User: The target is the DUF1768 domain-containing protein from Aeromonas.

Target sequence: MATITNENFVLFWKSDSIYSNWHTRNCSFIWRGIRFFNSEAALMYAKAEFFGDRAVMEKVLKNQNPFVVKGLGRDVTPFVDAQWSAARYQLMVEILIEKFSQNKHLLEELLATGTRTLVEASPVDKIWGVGLAPENPLAQDPSKWRGQNLLGKALMEVRIALLKKV

Starting minibinder sequence: DVEELIKLMEKYYKLMKKKRRRKRDGDDDSSSSSSELDKEIKKIYKKVYKLASKILKDPNNDAIFDENEDKFKEFMFSPQ

Predicted complex (target, then binder):
Amino acid sequence: MATITNENFVLFWKSDSIYSNWHTRNCSFIWRGIRFFNSEAALMYAKAEFFGDRAVMEKVLKNQNPFVVKGLGRDVTPFVDAQWSAARYQLMVEILIEKFSQNKHLLEELLATGTRTLVEASPVDKIWGVGLAPENPLAQDPSKWRGQNLLGKALMEVRIALLKKV
Amino acid sequence: DVEELIKLMEKYYKLMKKKRRRKRDGDDDSSSSSSELDKEIKKIYKKVYKLASKILKDPNNDAIFDENEDKFKEFMFSPQ
Repeated sequence: MATITNENFVLFWKSDSIYSNWHTRNCSFIWRGIRFFNSEAALMYAKAEFFGDRAVMEKVLKNQNPFVVKGLGRDVTPFVDAQWSAARYQLMVEILIEKFSQNKHLLEELLATGTRTLVEASPVDKIWGVGLAPENPLAQDPSKWRGQNLLGKALMEVRIALLKKV
Repeated sequence: DVEELIKLMEKYYKLMKKKRRRKRDGDDDSSSSSSELDKEIKKIYKKVYKLASKILKDPNNDAIFDENEDKFKEFMFSPQ
């Protein structure tokens, strides 16, 4: 289940990968004046704030475990799918800029990926991932992806942005 | 406890598989048996989420997460 790196790709899914939103080890960062211990918690906080759900905002800050906050994000009310779908990508980019710019060891690894395509090889997630497991050879063929790979796209955009600042 | 969590997660996955099979086999997504299946899935989801959240708060259980992370990640994604 380790990250698969080759000449053209970095395929990740599990939380041991620094690219995963569920990565918690040694990756805390300040975003919007708040310390987050993983990017899942930051995104779920952002979702709750976007819709004005102060109760969920507070619950996320009390327990930033990625499993817990993912469930809290499902509780956000009110929720309008079209509005969240239009906002979530840019919010993810903003969050990941802070995660990687505030942690030198993470930034060095991200920049070392060069021009490789970063892929969330999730067998289930077709929005943030490609809908294919890392072991599936089709995950290395973008024409066969079942999902949008928005997390991979966000990471590659952040890589470009932070390279300009180094 | 961990054994109870694993059994509940297995039950959840069986119900989700049953839901996908019913969708493939027919057009009757609004049947009363389909509605009762959705209710049972929601009930099991809440039980799993509550128990898993309790277990995962305890750092002594980090190995349980590591061994089962794919199941936890799949659990948190609903079928589309």

All structures and effects on affinity here are computed predictions, not laboratory measurements.

What does mutating the binder's Phe77 to Tyr do?

Reply: It is expected to enhance affinity, so this mutant becomes the parent sequence. Residue 77 sits in the loop after helix 3, where either ring lies against the target's Val124 and Asp125. The added hydroxyl may suit this partly polar spot, but no new contact explains the gain.

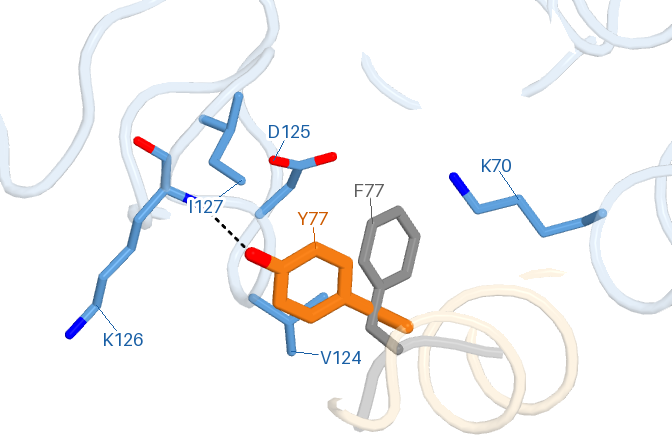
Phe77 to Tyr near the target's Val124 and Asp125, with the old side chain gray, the new one orange and target residues blue. These views use one predicted model apiece and draw its polar contacts as dashes; only those that persist from model to model count as bonds in the text.

User: What about Tyr45 to Arg with Lys73 to His?

Reply: The pair is expected to reduce affinity. In helix 2, Tyr45 rests against the target's Arg74, which the like-charged arginine only grazes. In helix 3, histidine stays against the target's Trp13 and Trp22 and touches Lys14, but loses the lysine's hydrogen bonds to Ser20 and the Trp13 backbone. Either mutation could be responsible.

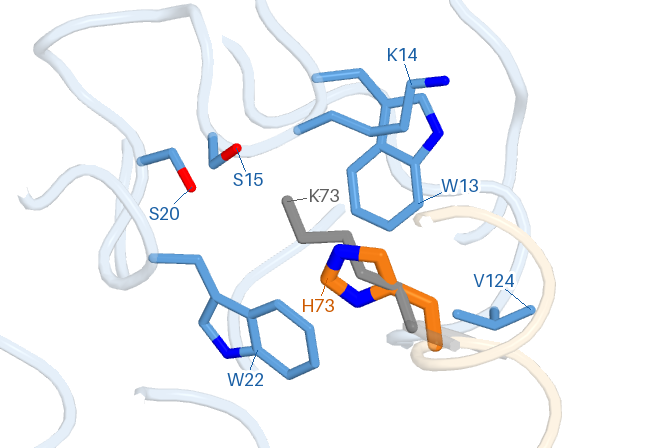
Lys73 to His near the target's Trp13, Ser20 and Trp22.

User: And Phe65 to Tyr with Phe75 to Met?

Reply: Affinity is expected to fall. These helix 3 positions keep their target partners, Trp22 for residue 65 and Phe67 for residue 75, and Met75 adds a backbone hydrogen bond to the target's Arg74. Plain phenyl rings may fit those aromatic partners better, though the contacts don't explain the loss.

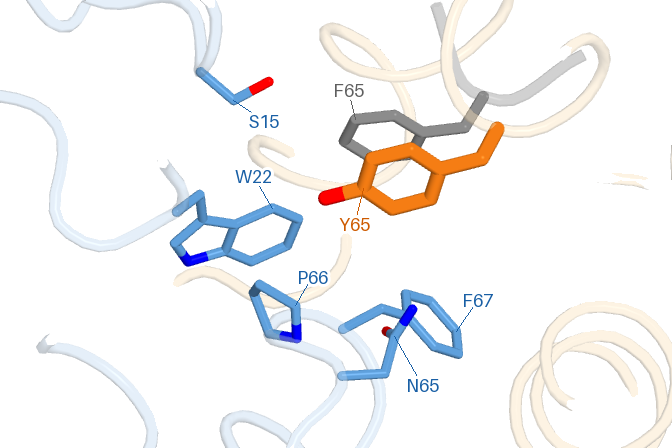
Phe65 to Tyr beside the target's Trp22 and Phe67.

User: How does Asp70 to Ser with Ser78 to Lys fare?

Reply: Affinity is expected to stay about the same, so the parent sequence stands. Ser70, in helix 3, touches the target's Trp13 but gives up the aspartate's hydrogen bond to it and salt bridge with Lys14. In the loop, Lys78 still contacts the target's Arg74, bringing like charges together. Both look unfavorable, yet the pair is tolerated.

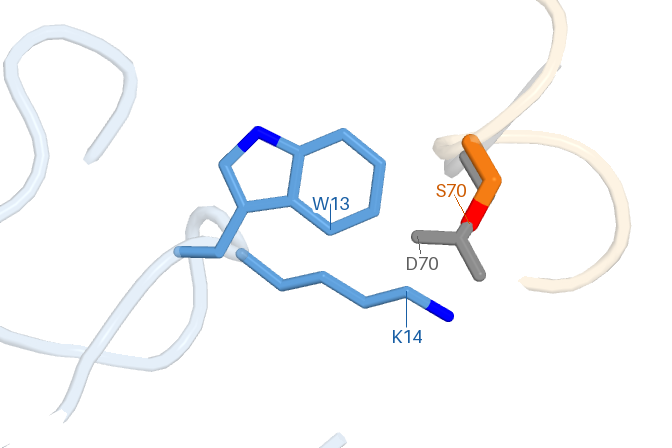
Asp70 to Ser beside the target's Trp13 and Lys14.

User: What happens with Tyr49 to Ser and Glu69 to Asp?

Reply: A large reduction in affinity is expected, and the binder cannot be placed reliably. In the parent sequence, Tyr49 of helix 2 covers the target's Phe67, Val68 and Gly71 and hydrogen bonds to the Val68 backbone. Glu69 of helix 3 lies against the target's Lys14 and hydrogen bonds to Ser15. Either shorter replacement might fail to reach its partners.

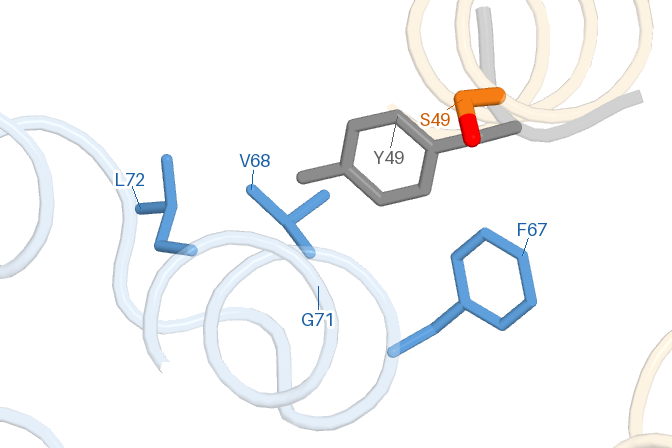
Tyr49 to Ser, overlaid on the parent's pose, near the target's Phe67, Val68 and Gly71.

User: Next, Tyr45 to His with Gln80 to Lys?

Reply: This mutant is expected to reduce affinity. His45 only brushes the target's Arg74, and Lys80, at the binder's C-terminus, finds no stable partner where glutamine touches the target's Phe79. The binder's Tyr49 also loses its hold on the target's Val68. Both replacements of Tyr45 loosen the Arg74 contact, suggesting a large ring helps, but neither comes alone.

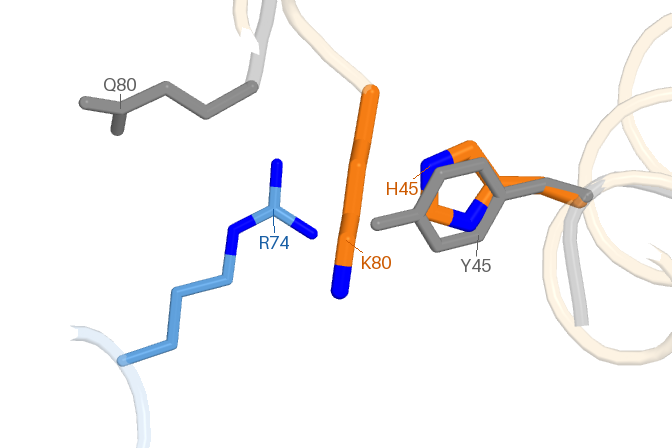
Gln80 to Lys and Tyr45 to His near the target's Arg74, with the old binder overlaid on the new pose.

User: What about Phe72 to Leu by itself?

Reply: It is expected to lower affinity. This helix 3 position contacts the target's Phe67 with either side chain. Leucine is still hydrophobic, so the loss probably reflects the missing flat aromatic surface.

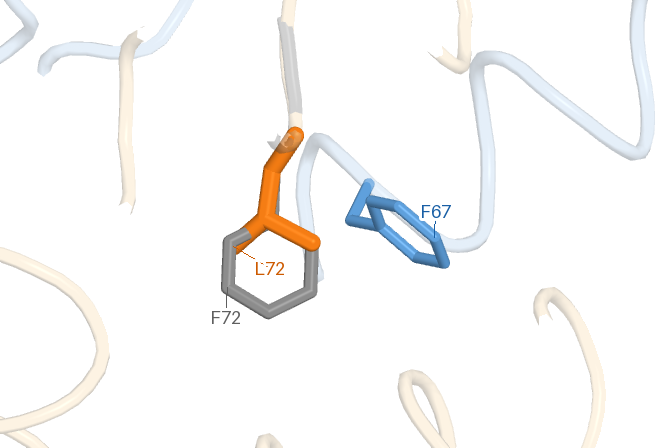
Phe72 to Leu beside the target's Phe67.

User: And Phe65 to His with Gln80 to Ile?

Reply: Affinity is expected to drop sharply, and the binder shifts on the target. The smaller, more polar His65 loses the phenylalanine's contact with the target's Trp22, while Ile80 leaves the target's Phe79 and only skims Arg74. The binder's Tyr49 again lets go of Val68. New contacts elsewhere apparently don't compensate, and neither mutation can be singled out.

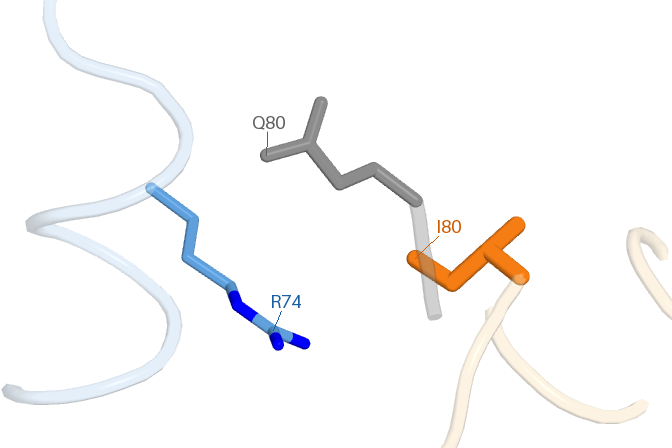
Gln80 to Ile near the target's Arg74, with the old binder overlaid on the new pose.

User: What do Lys57 to Ser and Glu74 to Ile do?

Reply: Together they are expected to enhance affinity, and both join Tyr77 in the parent sequence. In helix 2, Ser57 hydrogen bonds to the target's Asn63, which lysine hardly reaches, and neighboring Leu56 gains a backbone hydrogen bond to the target's Asn65. In helix 3, Ile74 keeps the glutamate's contact with the target's Val124 and adds Trp13, plausibly a better match for these nonpolar side chains. The gain could come from either or both.

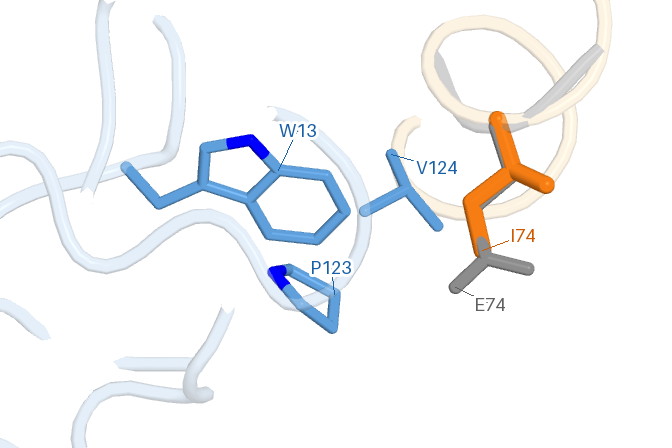
Glu74 to Ile near the target's Trp13, Pro123 and Val124.

User: How about Ser53 to Ala with Glu69 to Asp?

Reply: The pair is expected to reduce affinity greatly, leaving no trustworthy binding pose. Ser53, in helix 2, has only slight contact with the target's Phe67 and Val68, whereas Glu69 hydrogen bonds to Ser15. Asp69 is common to both mutants that have lost their pose, making it the likelier cause.

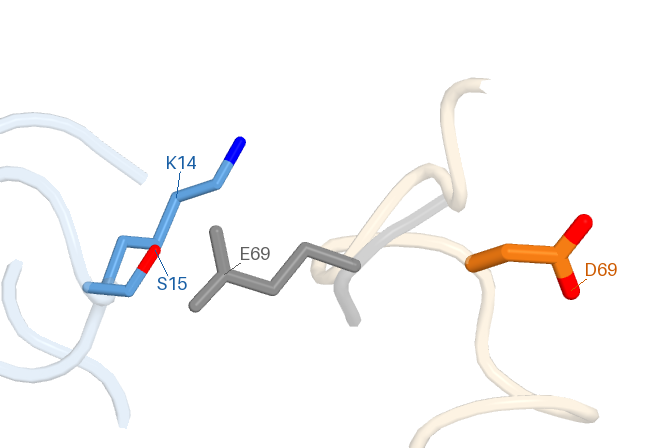
Glu69 to Asp, overlaid on the parent's pose, near the target's Lys14 and Ser15.

User: What if Tyr77 goes back to Phe?

Reply: Little change in affinity is expected, and the parent sequence keeps Tyr77. Both rings contact the target's Val124 and Asp125. The earlier advantage of tyrosine may therefore depend on the surrounding sequence, or be less firm than it seemed.

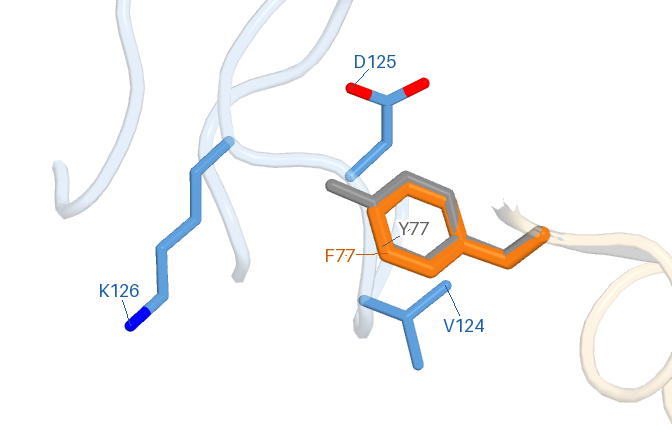
Tyr77 to Phe near the target's Val124, Asp125 and Lys126.

User: And Ser78 to Met?

Reply: Affinity is expected to hold roughly steady. Serine lies against the target's Arg74, while methionine just grazes Arg74 and Val124. The binder's loop rearranges: Tyr77 trades the target's Val124 for hydrogen bonds to Trp22 and Glu40, and Gln80 leaves the target's Lys47 and Phe79. These gains and losses may cancel.

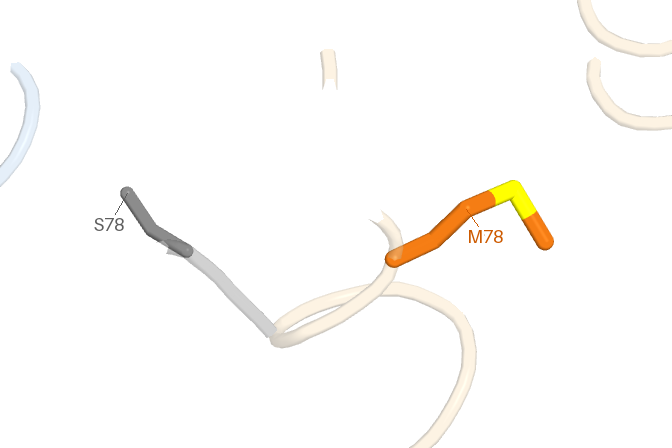
Ser78 to Met, with the old binder overlaid on the new pose and no target residue near enough to draw.

User: What does Ser53 to Leu do?

Reply: It is expected to reduce affinity substantially. Leucine makes fuller contact with the target's Val68, but the binder's Tyr49 loses that contact, and Leu56 and Ser57 lose their hydrogen bonds to the target's Asn65 and Asn63. The extra bulk probably pushes helix 2 out of position.

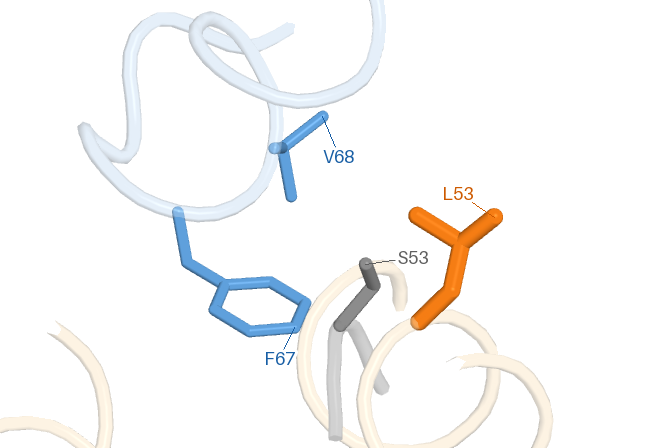
Ser53 to Leu beside the target's Phe67 and Val68.

User: What about Asp66 to Tyr?

Reply: It is expected to leave affinity essentially unchanged. At this helix 3 position, aspartate brushes the target's Lys14 and tyrosine brushes Ser15. The site seems too peripheral for charge or size to matter much.

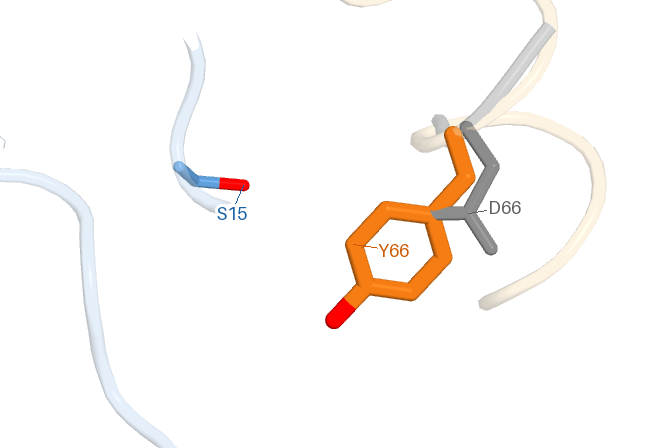
Asp66 to Tyr near the target's Ser15.

User: And Asp70 to Tyr with Ser78 to Lys?

Reply: A steep fall in affinity is expected. Tyr70 keeps the aspartate's contact with the target's Trp13 and adds Met1, while Lys78 stays against the target's Arg74, so the contacts offer no clear cause. Lys78 is tolerated alongside Ser70, which points to the bulky Tyr70, although that comparison involves an earlier parent sequence.

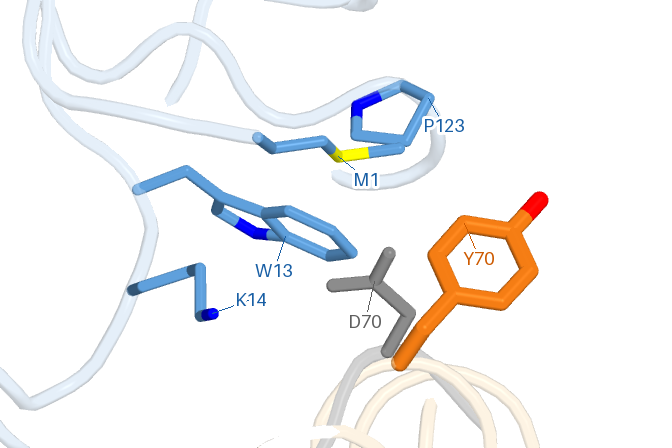
Asp70 to Tyr near the target's Met1, Trp13 and Lys14.

User: How does Asp70 to Glu compare?

Reply: No real change in affinity is expected, so Asp70 stays. Glutamate keeps the charge and the contact with the target's Trp13, and reaches Met1, hydrogen bonding to its backbone. A bond to a chain end, which is often mobile, may be worth little.

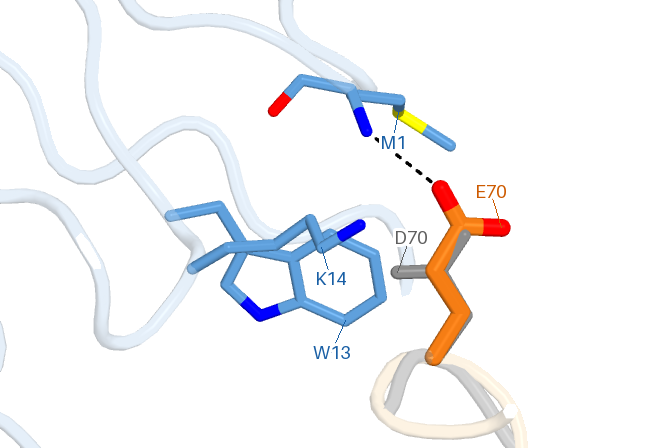
Asp70 to Glu near the target's Met1, Trp13 and Lys14.

User: What happens with Phe72 to Ile?

Reply: It is expected to reduce affinity severely, with no dependable placement of the binder. Like leucine, isoleucine lacks the ring that meets the target's Phe67. Its branch close to the backbone also suits a helix less well, which may explain the larger loss.

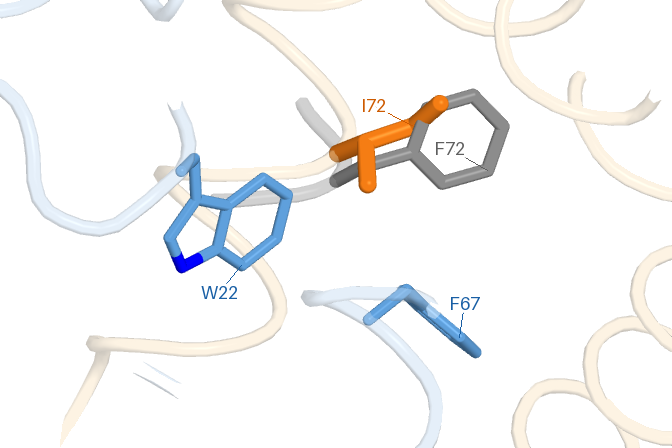
Phe72 to Ile near the target's Trp22 and Phe67.

User: And Glu69 to Asp alone?

Reply: Affinity is expected to fall greatly, and again the pose is uncertain. Aspartate has the same charge but is one methylene shorter, probably too short to keep the glutamate's hydrogen bonds to the side chain and backbone of the target's Ser15. This mutation could by itself account for both earlier losses involving it, so the effects of Ser49 and Ala53 remain unknown.

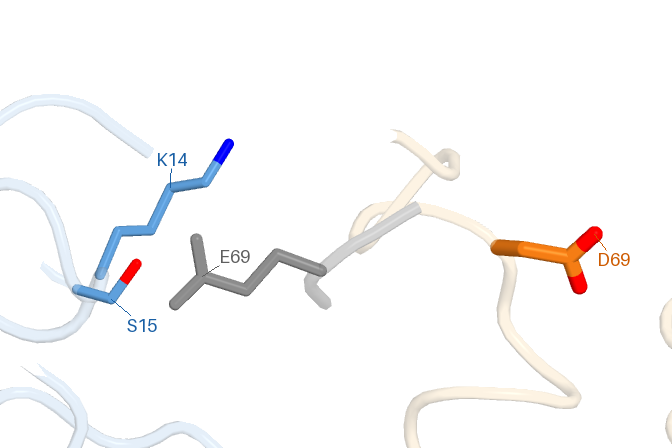
Glu69 to Asp, overlaid on the parent's pose, beside the target's Lys14 and Ser15.

User: Which design is best overall, and what does this target want from a binder?

Reply: The best carries Lys57 to Ser, Glu74 to Ile and Phe77 to Tyr. It is expected to enhance affinity greatly over the start, and its interface is predicted with confidence.

Final sequence: DVEELIKLMEKYYKLMKKKRRRKRDGDDDSSSSSSELDKEIKKIYKKVYKLASKILSDPNNDAIFDENEDKFKIFMYSPQ

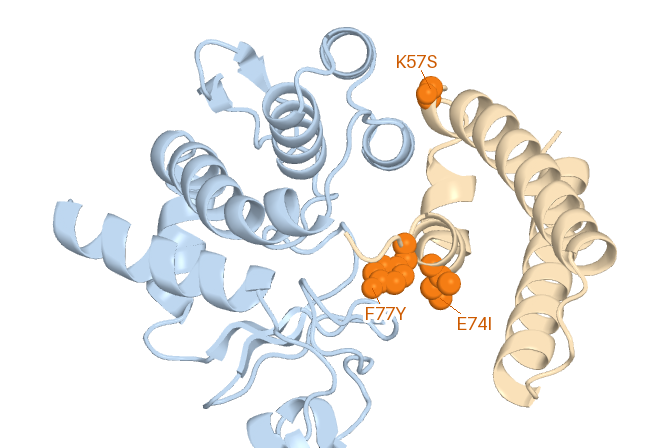
The final complex, with the target pale blue, the binder pale orange and the mutated side chains as orange spheres.

The predictions favor a hydrophobic cluster around the target's Phe67, made of the binder's Tyr49, Ala52, Leu56, Phe72, Phe75 and Met76, with an aromatic ring at 72. They also favor glutamate at 69, long enough to hydrogen bond to the target's Ser15, and a small residue at 53. These three positions have the clearest support from single mutations.

Paired mutations suggest keeping the binder's Tyr45 against the target's Arg74, Phe65 against Trp22 and Lys73 bonded to the Trp13 backbone. They also favor a short polar Ser57 facing the target's Asn63 together with a nonpolar Ile74 against Trp13 and Val124. Either tyrosine or phenylalanine suits binder position 77, while 66 and 78 appear more permissive, and 70 accepts either acidic residue.

The predictions argue against shortening Glu69, replacing Phe72 with an aliphatic residue, adding bulk at 53 and, less certainly, placing a large ring at 70.